Biochemist: The target is ubiquitin-related modifier 1 from Pucciniales: MAEDDGQETVRTTESISEGQDLIDLKVEFGGGLETLFSNQNSLKIQLPKPHTIRHLVSLLSPQVRPQKSMSLFCSPGPEWDVKPGILPLVNDEDWELLEPSGMHALLKHGDNVMFISTLHGG

The starting binder is a nanobody: EVQLVESGGGLVQPGGSLTLSCAASGFSVSEYEMAWYRQAPGKKRELVAGIHIFGFKYYMDSVKGRFTISRDNAKNSVYLQMNSLRAEDTAVYYCAAADLGPSGKTYWGQGTLVTVSS

Predicted complex (target, then binder):
Amino acid sequence: MAEDDGQETVRTTESISEGQDLIDLKVEFGGGLETLFSNQNSLKIQLPKPHTIRHLVSLLSPQVRPQKSMSLFCSPGPEWDVKPGILPLVNDEDWELLEPSGMHALLKHGDNVMFISTLHGG
Amino acid sequence: EVQLVESGGGLVQPGGSLTLSCAASGFSVSEYEMAWYRQAPGKKRELVAGIHIFGFKYYMDSVKGRFTISRDNAKNSVYLQMNSLRAEDTAVYYCAAADLGPSGKTYWGQGTLVTVSS
Repeated sequence: MAEDDGQETVRTTESISEGQDLIDLKVEFGGGLETLFSNQNSLKIQLPKPHTIRHLVSLLSPQVRPQKSMSLFCSPGPEWDVKPGILPLVNDEDWELLEPSGMHALLKHGDNVMFISTLHGG
Repeated sequence: EVQLVESGGGLVQPGGSLTLSCAASGFSVSEYEMAWYRQAPGKKRELVAGIHIFGFKYYMDSVKGRFTISRDNAKNSVYLQMNSLRAEDTAVYYCAAADLGPSGKTYWGQGTLVTVSS
């Protein structure tokens, strides 16, 4: 069972940020994917190093509801690949056009990352 | 050299408990996503439990409430506490460390066998 509400004293910004920087991201969902995230169109995420899309996907995966539907969003770890038909955009740019591209793409503080389903009917 | 060494596997009766350990060397477990996987004969490897860099834990449905993953950064080790074991938990258990950076590598241990049988 994922216990996402029990962390009252999370020292992640102080303890785990030793030698690492947290970046703030706005994460958006479209094309019906928001239903996997409790119908939230947008989330605010703090991402520690490494600042890759792969790491972001790994962080988002435990927030999928119901948890058994995680397979509709990504493969399990350590790969954390988004499912075919999901297109990540970073500041409105196709992730495959970035350098590095795809799951290796680097994110910066303040970036907007949108996951949009391009499949109809799911 | 990067290494993950699992230990703690063995033969146990249904309803029993085991603690698996994963000792890491050549890298810090605090900087990697750590996970336990298992593979039964003739089956695909499947995720059992994982722990994010910041400590958030996740589990496959069939082990929730029975298994607990934990990490000890000072000992550079990861653990899987397995309680209320069932026959279907029989498998080789693997520790994995995922470097989620741009050149991303996943490191695997050699595995430790858990057999749950009467």

Where does it sit?

Structural biologist: All structures and binding outcomes here are computed predictions, not measurements. The nanobody covers a target helix bearing Arg54, His55, Ser58, Leu59 and Pro62, plus loops bearing Thr52, Pro78, Trp80, His104 and Leu106. Numbering is sequential along each chain, not an antibody scheme. Each design edits the parent sequence, meaning the best binder so far.

Biochemist: In CDR1, Glu33 packs against and hydrogen-bonds to target Trp80. Does E33D enhance predicted affinity?

Structural biologist: Yes, greatly, and it becomes the parent sequence. Asp33 keeps the bond and meets target Pro78. Binder Ala35 and Ile53 gain contacts with target Pro78 and His55, respectively, although binder Tyr37 loses a hydrogen bond. The shorter acid probably lets the surfaces settle closer.

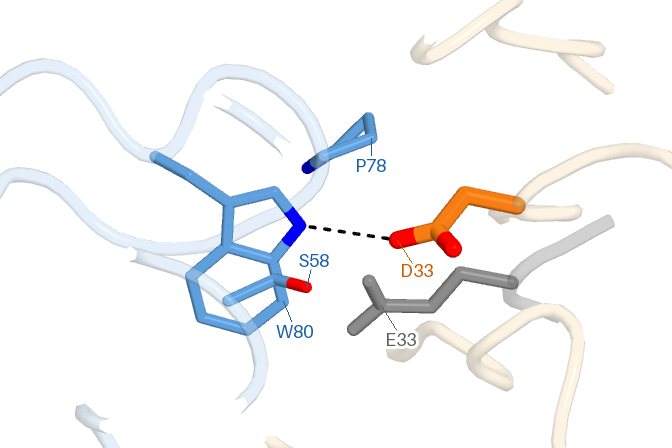
E33D, with the old side chain gray, the new orange, and target Ser58, Pro78 and Trp80 blue. The close-ups each come from a single predicted structure, whose polar contacts are dashed; some don't hold up in repeat predictions, and the text doesn't count them.

Biochemist: In CDR3, Pro102 touches target Thr52 and Leu106, and its backbone bonds to target His104, which binder Ser103 grazes. Is binding lost with P102Q+S103N?

Structural biologist: Yes, predicted binding declines. Gln102 touches target Pro100 and Leu106, giving up Thr52 and the bond. Long, polar glutamine may fit poorly, but either edit could be responsible.

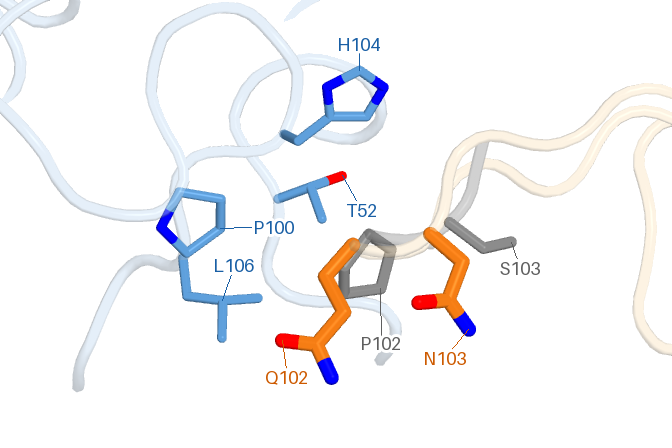
P102Q+S103N beside target Thr52, Pro100, His104 and Leu106.

Biochemist: Phe54 in CDR2 rests against target Pro48 and His55. Is F54T+P102T, which also replaces that CDR3 proline, stronger or weaker?

Structural biologist: Stronger in the predictions, and both edits carry forward. Thr54 only brushes target Leu59, while Thr102 retains the bond to target His104 and contact with Leu106. Branched threonine may suit position 102, though this pair alone cannot assign credit.

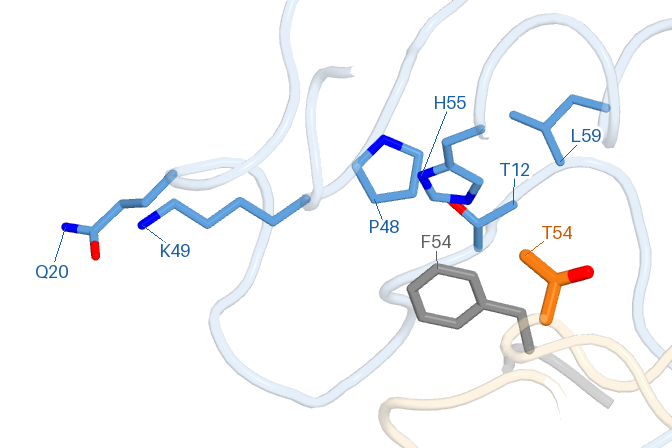
F54T near target Pro48, His55 and Leu59.

Biochemist: Ala98 in CDR3 lies against target Pro78. Does A98L enhance affinity?

Structural biologist: No, predicted affinity is greatly diminished, and no reliable binding arrangement emerges. There is probably too little room for leucine.

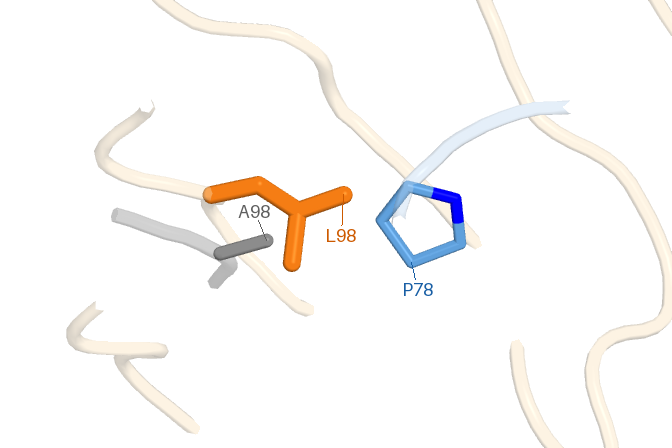
A98L beside target Pro78.

Biochemist: In CDR2, Thr54 grazes target Leu59, and Tyr58 contacts target Gly77 and Trp80. Is binding lost with T54P+Y58F?

Structural biologist: Yes, modelled binding declines sharply. The nanobody shifts: Pro54 meets target Pro48, Phe58 meets target Pro62, and binder Asp33 loses both its partners. Proline's backbone constraint or the missing tyrosine hydroxyl could be the cause.

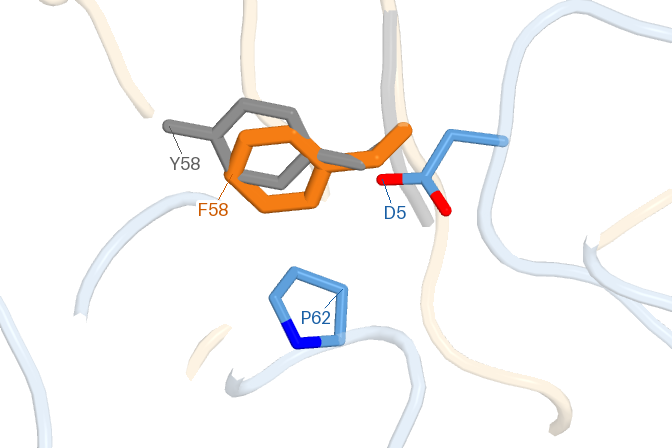
Y58F near target Asp5 and Pro62, with the old binder laid onto the new pose.

Biochemist: Binder Thr102 contacts target His104 and Leu106. Is T102P stronger or weaker than the parent sequence?

Structural biologist: Weaker, as predicted. Proline keeps both contacts and adds target Thr52, so contacts don't explain the drop. This reversal does suggest that Thr102 contributed to the earlier paired gain.

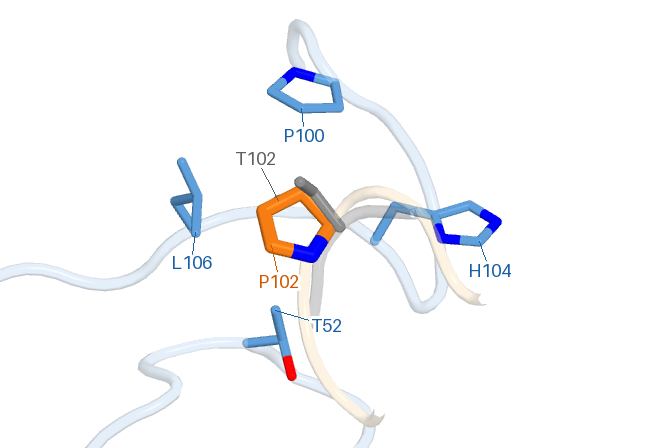
T102P among target Thr52, Pro100, His104 and Leu106.

Biochemist: In CDR3, Leu100 lies against target Arg54 and His55, its backbone bonded to Thr52, while binder Gly104 skims target His104. Does L100W+G104L enhance affinity?

Structural biologist: No, expected affinity falls steeply, and the nanobody cannot be placed with confidence. Tryptophan may crowd the helix, or the loop may need glycine's flexibility.

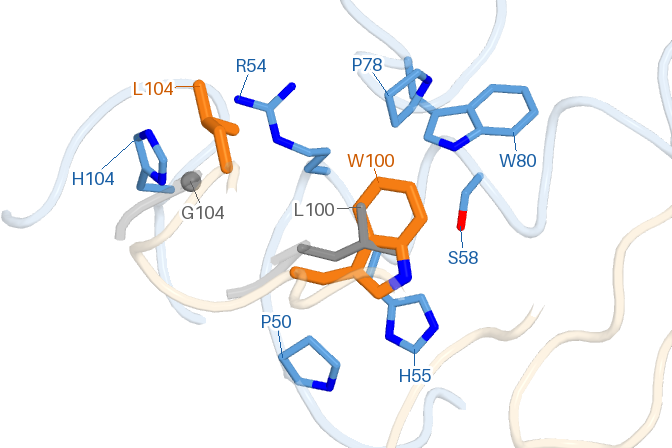
L100W+G104L with target Arg54, His55, Trp80 and His104.

Biochemist: Binder Asp33 engages target Pro78 and Trp80, and Ile53 in CDR2 touches target His55. Is binding lost with D33K+I53R?

Structural biologist: Yes, predicted binding declines severely, leaving no trustworthy pose. Long, positive side chains plausibly fit badly where a short acid and a compact hydrophobic residue sit, though their effects aren't separated.

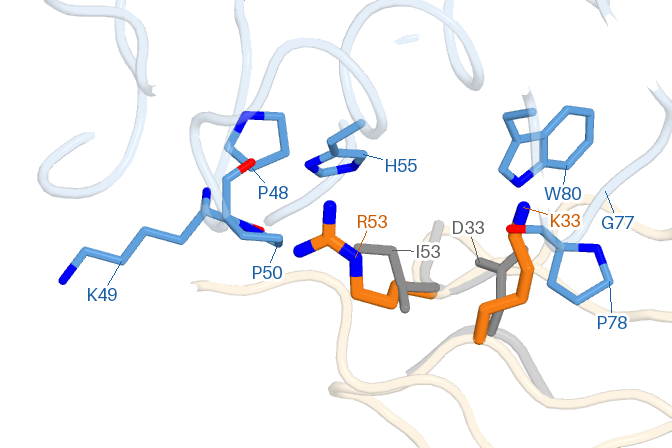
D33K+I53R laid onto the earlier design's pose, near target His55, Pro78 and Trp80.

Biochemist: Binder Leu100 leans on target Arg54 and His55, and binder Thr102 on target Leu106. Is L100H+T102S stronger or weaker?

Structural biologist: Much weaker, by prediction. His100 keeps leucine's contacts and adds a hydrogen bond to the backbone of target Pro78, while Ser102 loses target Leu106. Burying a polar ring or removing threonine's methyl may cost more than that bond repays.

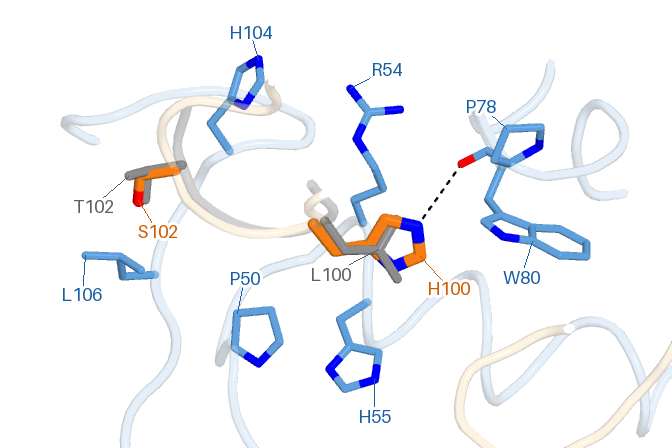
L100H+T102S with target Arg54, His55, Pro78 and Leu106.

Biochemist: D33E+T102P restores two starting residues, replacing Asp33 at target Pro78 and Trp80, and Thr102 at target His104 and Leu106. Is affinity enhanced?

Structural biologist: No, computed affinity is diminished. The contacts persist, with added packing against target Trp80 and Thr52, so they offer little explanation. The direction agrees with the single edits at both positions.

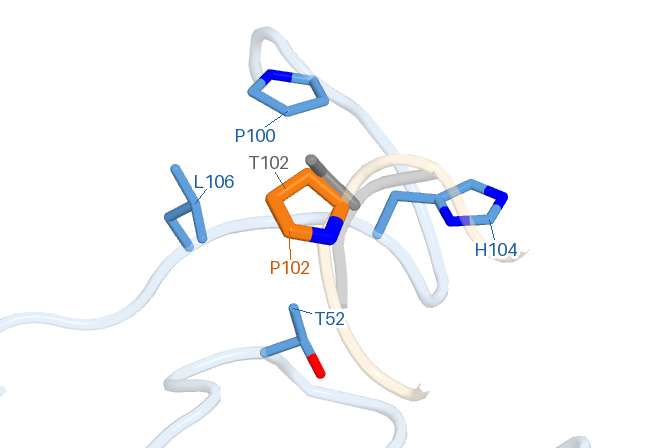
T102P beside target Thr52, Pro100, His104 and Leu106.

Biochemist: His52 in CDR2 hydrogen-bonds to target Ser58 and packs against it, Leu59 and Trp80. Binder Thr54 just reaches target Leu59. Is binding lost with H52A+T54F?

Structural biologist: No, predicted binding improves, making this the parent sequence. Ala52 has no persistent contact, but Phe54 spreads across target Ser58, Leu59 and Pro62. Binder Asp99 gains a backbone bond to target Arg54, and binder Leu100 reaches target Trp80. Binder Thr102 trades its bond to target His104 for contact with Pro100. Alanine may make room for the ring to lie along the helix, though neither edit is isolated.

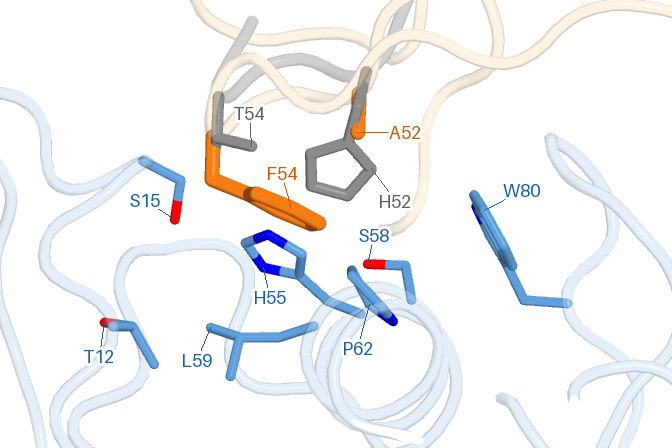
H52A+T54F with target Ser58, Leu59, Pro62 and Trp80.

Biochemist: Binder Leu100 now nestles among target Arg54, His55 and Trp80. Is L100S stronger or weaker?

Structural biologist: Far weaker, as modelled. Ser100 keeps the backbone bond to target Thr52 but none of the packing, and binder Asp99 loses its bond. Leucine's nonpolar bulk probably anchors this loop.

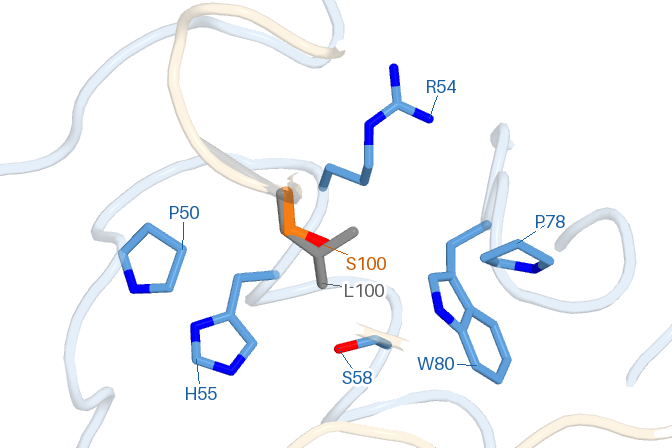
L100S facing target Arg54, His55 and Trp80.

Biochemist: Binder Phe54 covers target Ser58, Leu59 and Pro62, and its CDR2 neighbor Phe56 touches target Pro62 and Trp80. Does F54T+F56V enhance affinity?

Structural biologist: No, predicted affinity is much diminished. Thr54 merely skims target His55 and Leu59, and Val56 retains only target Pro62. Lost aromatic coverage is a likely reason, but context matters: an earlier parent sequence carries Thr54 alongside His52 and Phe56.

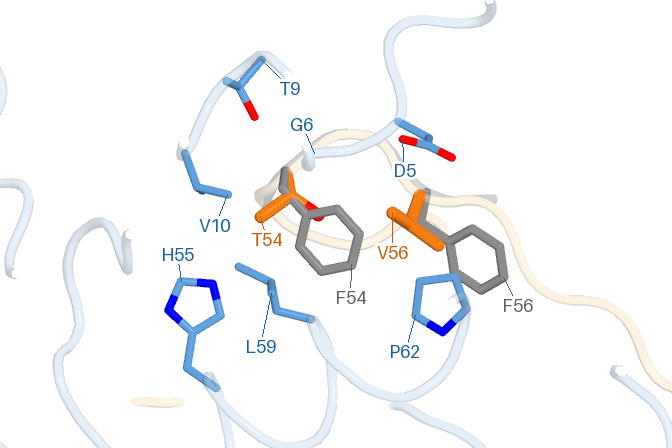
F54T+F56V near target His55, Leu59 and Pro62.

Biochemist: Binder Asp33 still touches target Pro78 and bonds to Trp80. Is binding lost with D33M?

Structural biologist: Yes, computed binding drops steeply, with no dependable placement. Methionine is longer and a poor hydrogen-bond acceptor, so it probably cannot replace the carboxylate beside the target's indole.

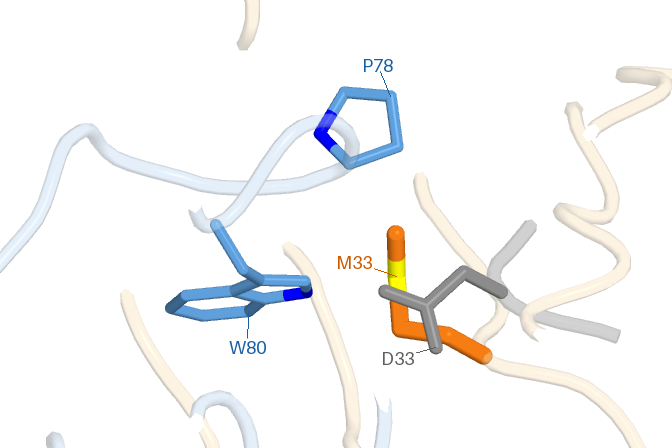
D33M beside target Pro78 and Trp80.

Biochemist: Binder Tyr58 contacts target Gly77 and Trp80, and binder Leu100 meets target Arg54, His55 and Trp80. Is Y58F+L100W stronger or weaker?

Structural biologist: It is predicted to be far weaker, and its pose is uncertain. The missing hydroxyl or the oversized ring could disturb packing around target Trp80. Each edit appears in another poor design, but never alone.

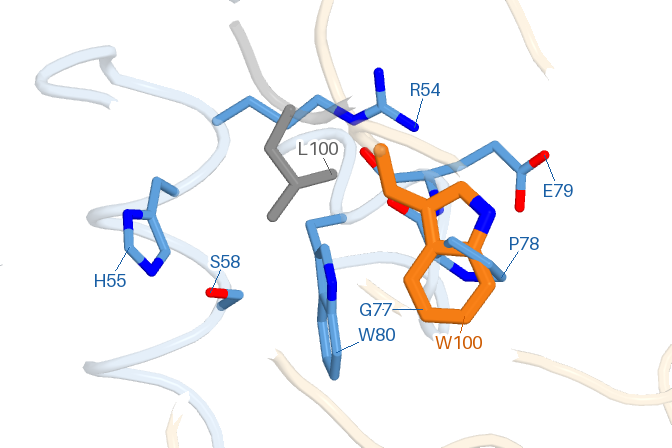
L100W laid onto the earlier design's pose, near target Arg54, His55 and Trp80.

Biochemist: Binder Thr102 sits against target Pro100 and Leu106. Does T102I enhance affinity?

Structural biologist: No, predicted affinity is comparable, so the parent sequence stays. Ile102 keeps both contacts and regains the backbone bond to target His104. Both side chains branch at the beta carbon, suggesting that shape matters more than the hydroxyl.

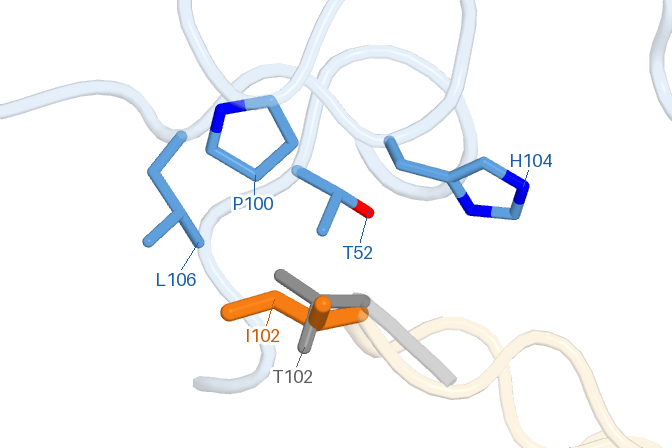
T102I among target Thr52, Pro100, His104 and Leu106.

Biochemist: Which design ranks highest overall?

Structural biologist: E33D+H52A+P102T, with Phe54 restored, has a confident interface and is predicted to bind far better than the start: EVQLVESGGGLVQPGGSLTLSCAASGFSVSEYDMAWYRQAPGKKRELVAGIAIFGFKYYMDSVKGRFTISRDNAKNSVYLQMNSLRAEDTAVYYCAAADLGTSGKTYWGQGTLVTVSS

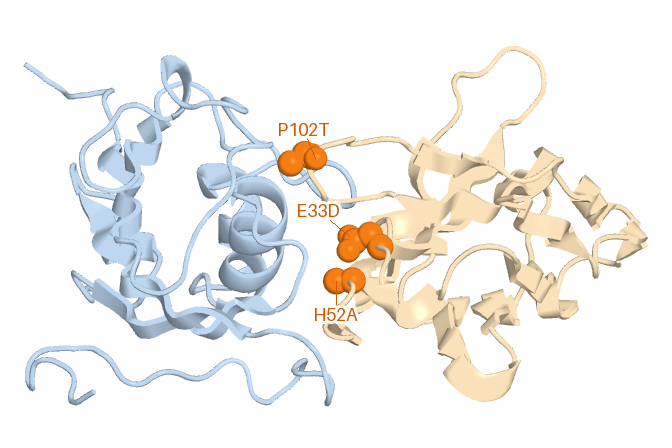
The final complex, with the target pale blue, the binder pale orange, and side chains differing from the start as orange spheres.

Biochemist: What does this target want from a binder?

Structural biologist: The predictions favor a short acid at binder position 33, bonding to target Trp80, and a small alanine at 98 against target Pro78. They favor nonpolar coverage of the helix and nearby Trp80 by binder Ile53, Phe54, Phe56, Tyr58 and especially Leu100, with Ala52 accompanying Phe54. At binder position 102, threonine or isoleucine suits target Pro100 and Leu106.

They disfavor longer side chains at binder positions 33 and 98, serine at 100 and proline at 102. Tryptophan or histidine at 100, phenylalanine at 58, and removing the rings at 54 and 56 also look unfavorable, though that evidence comes only from paired edits.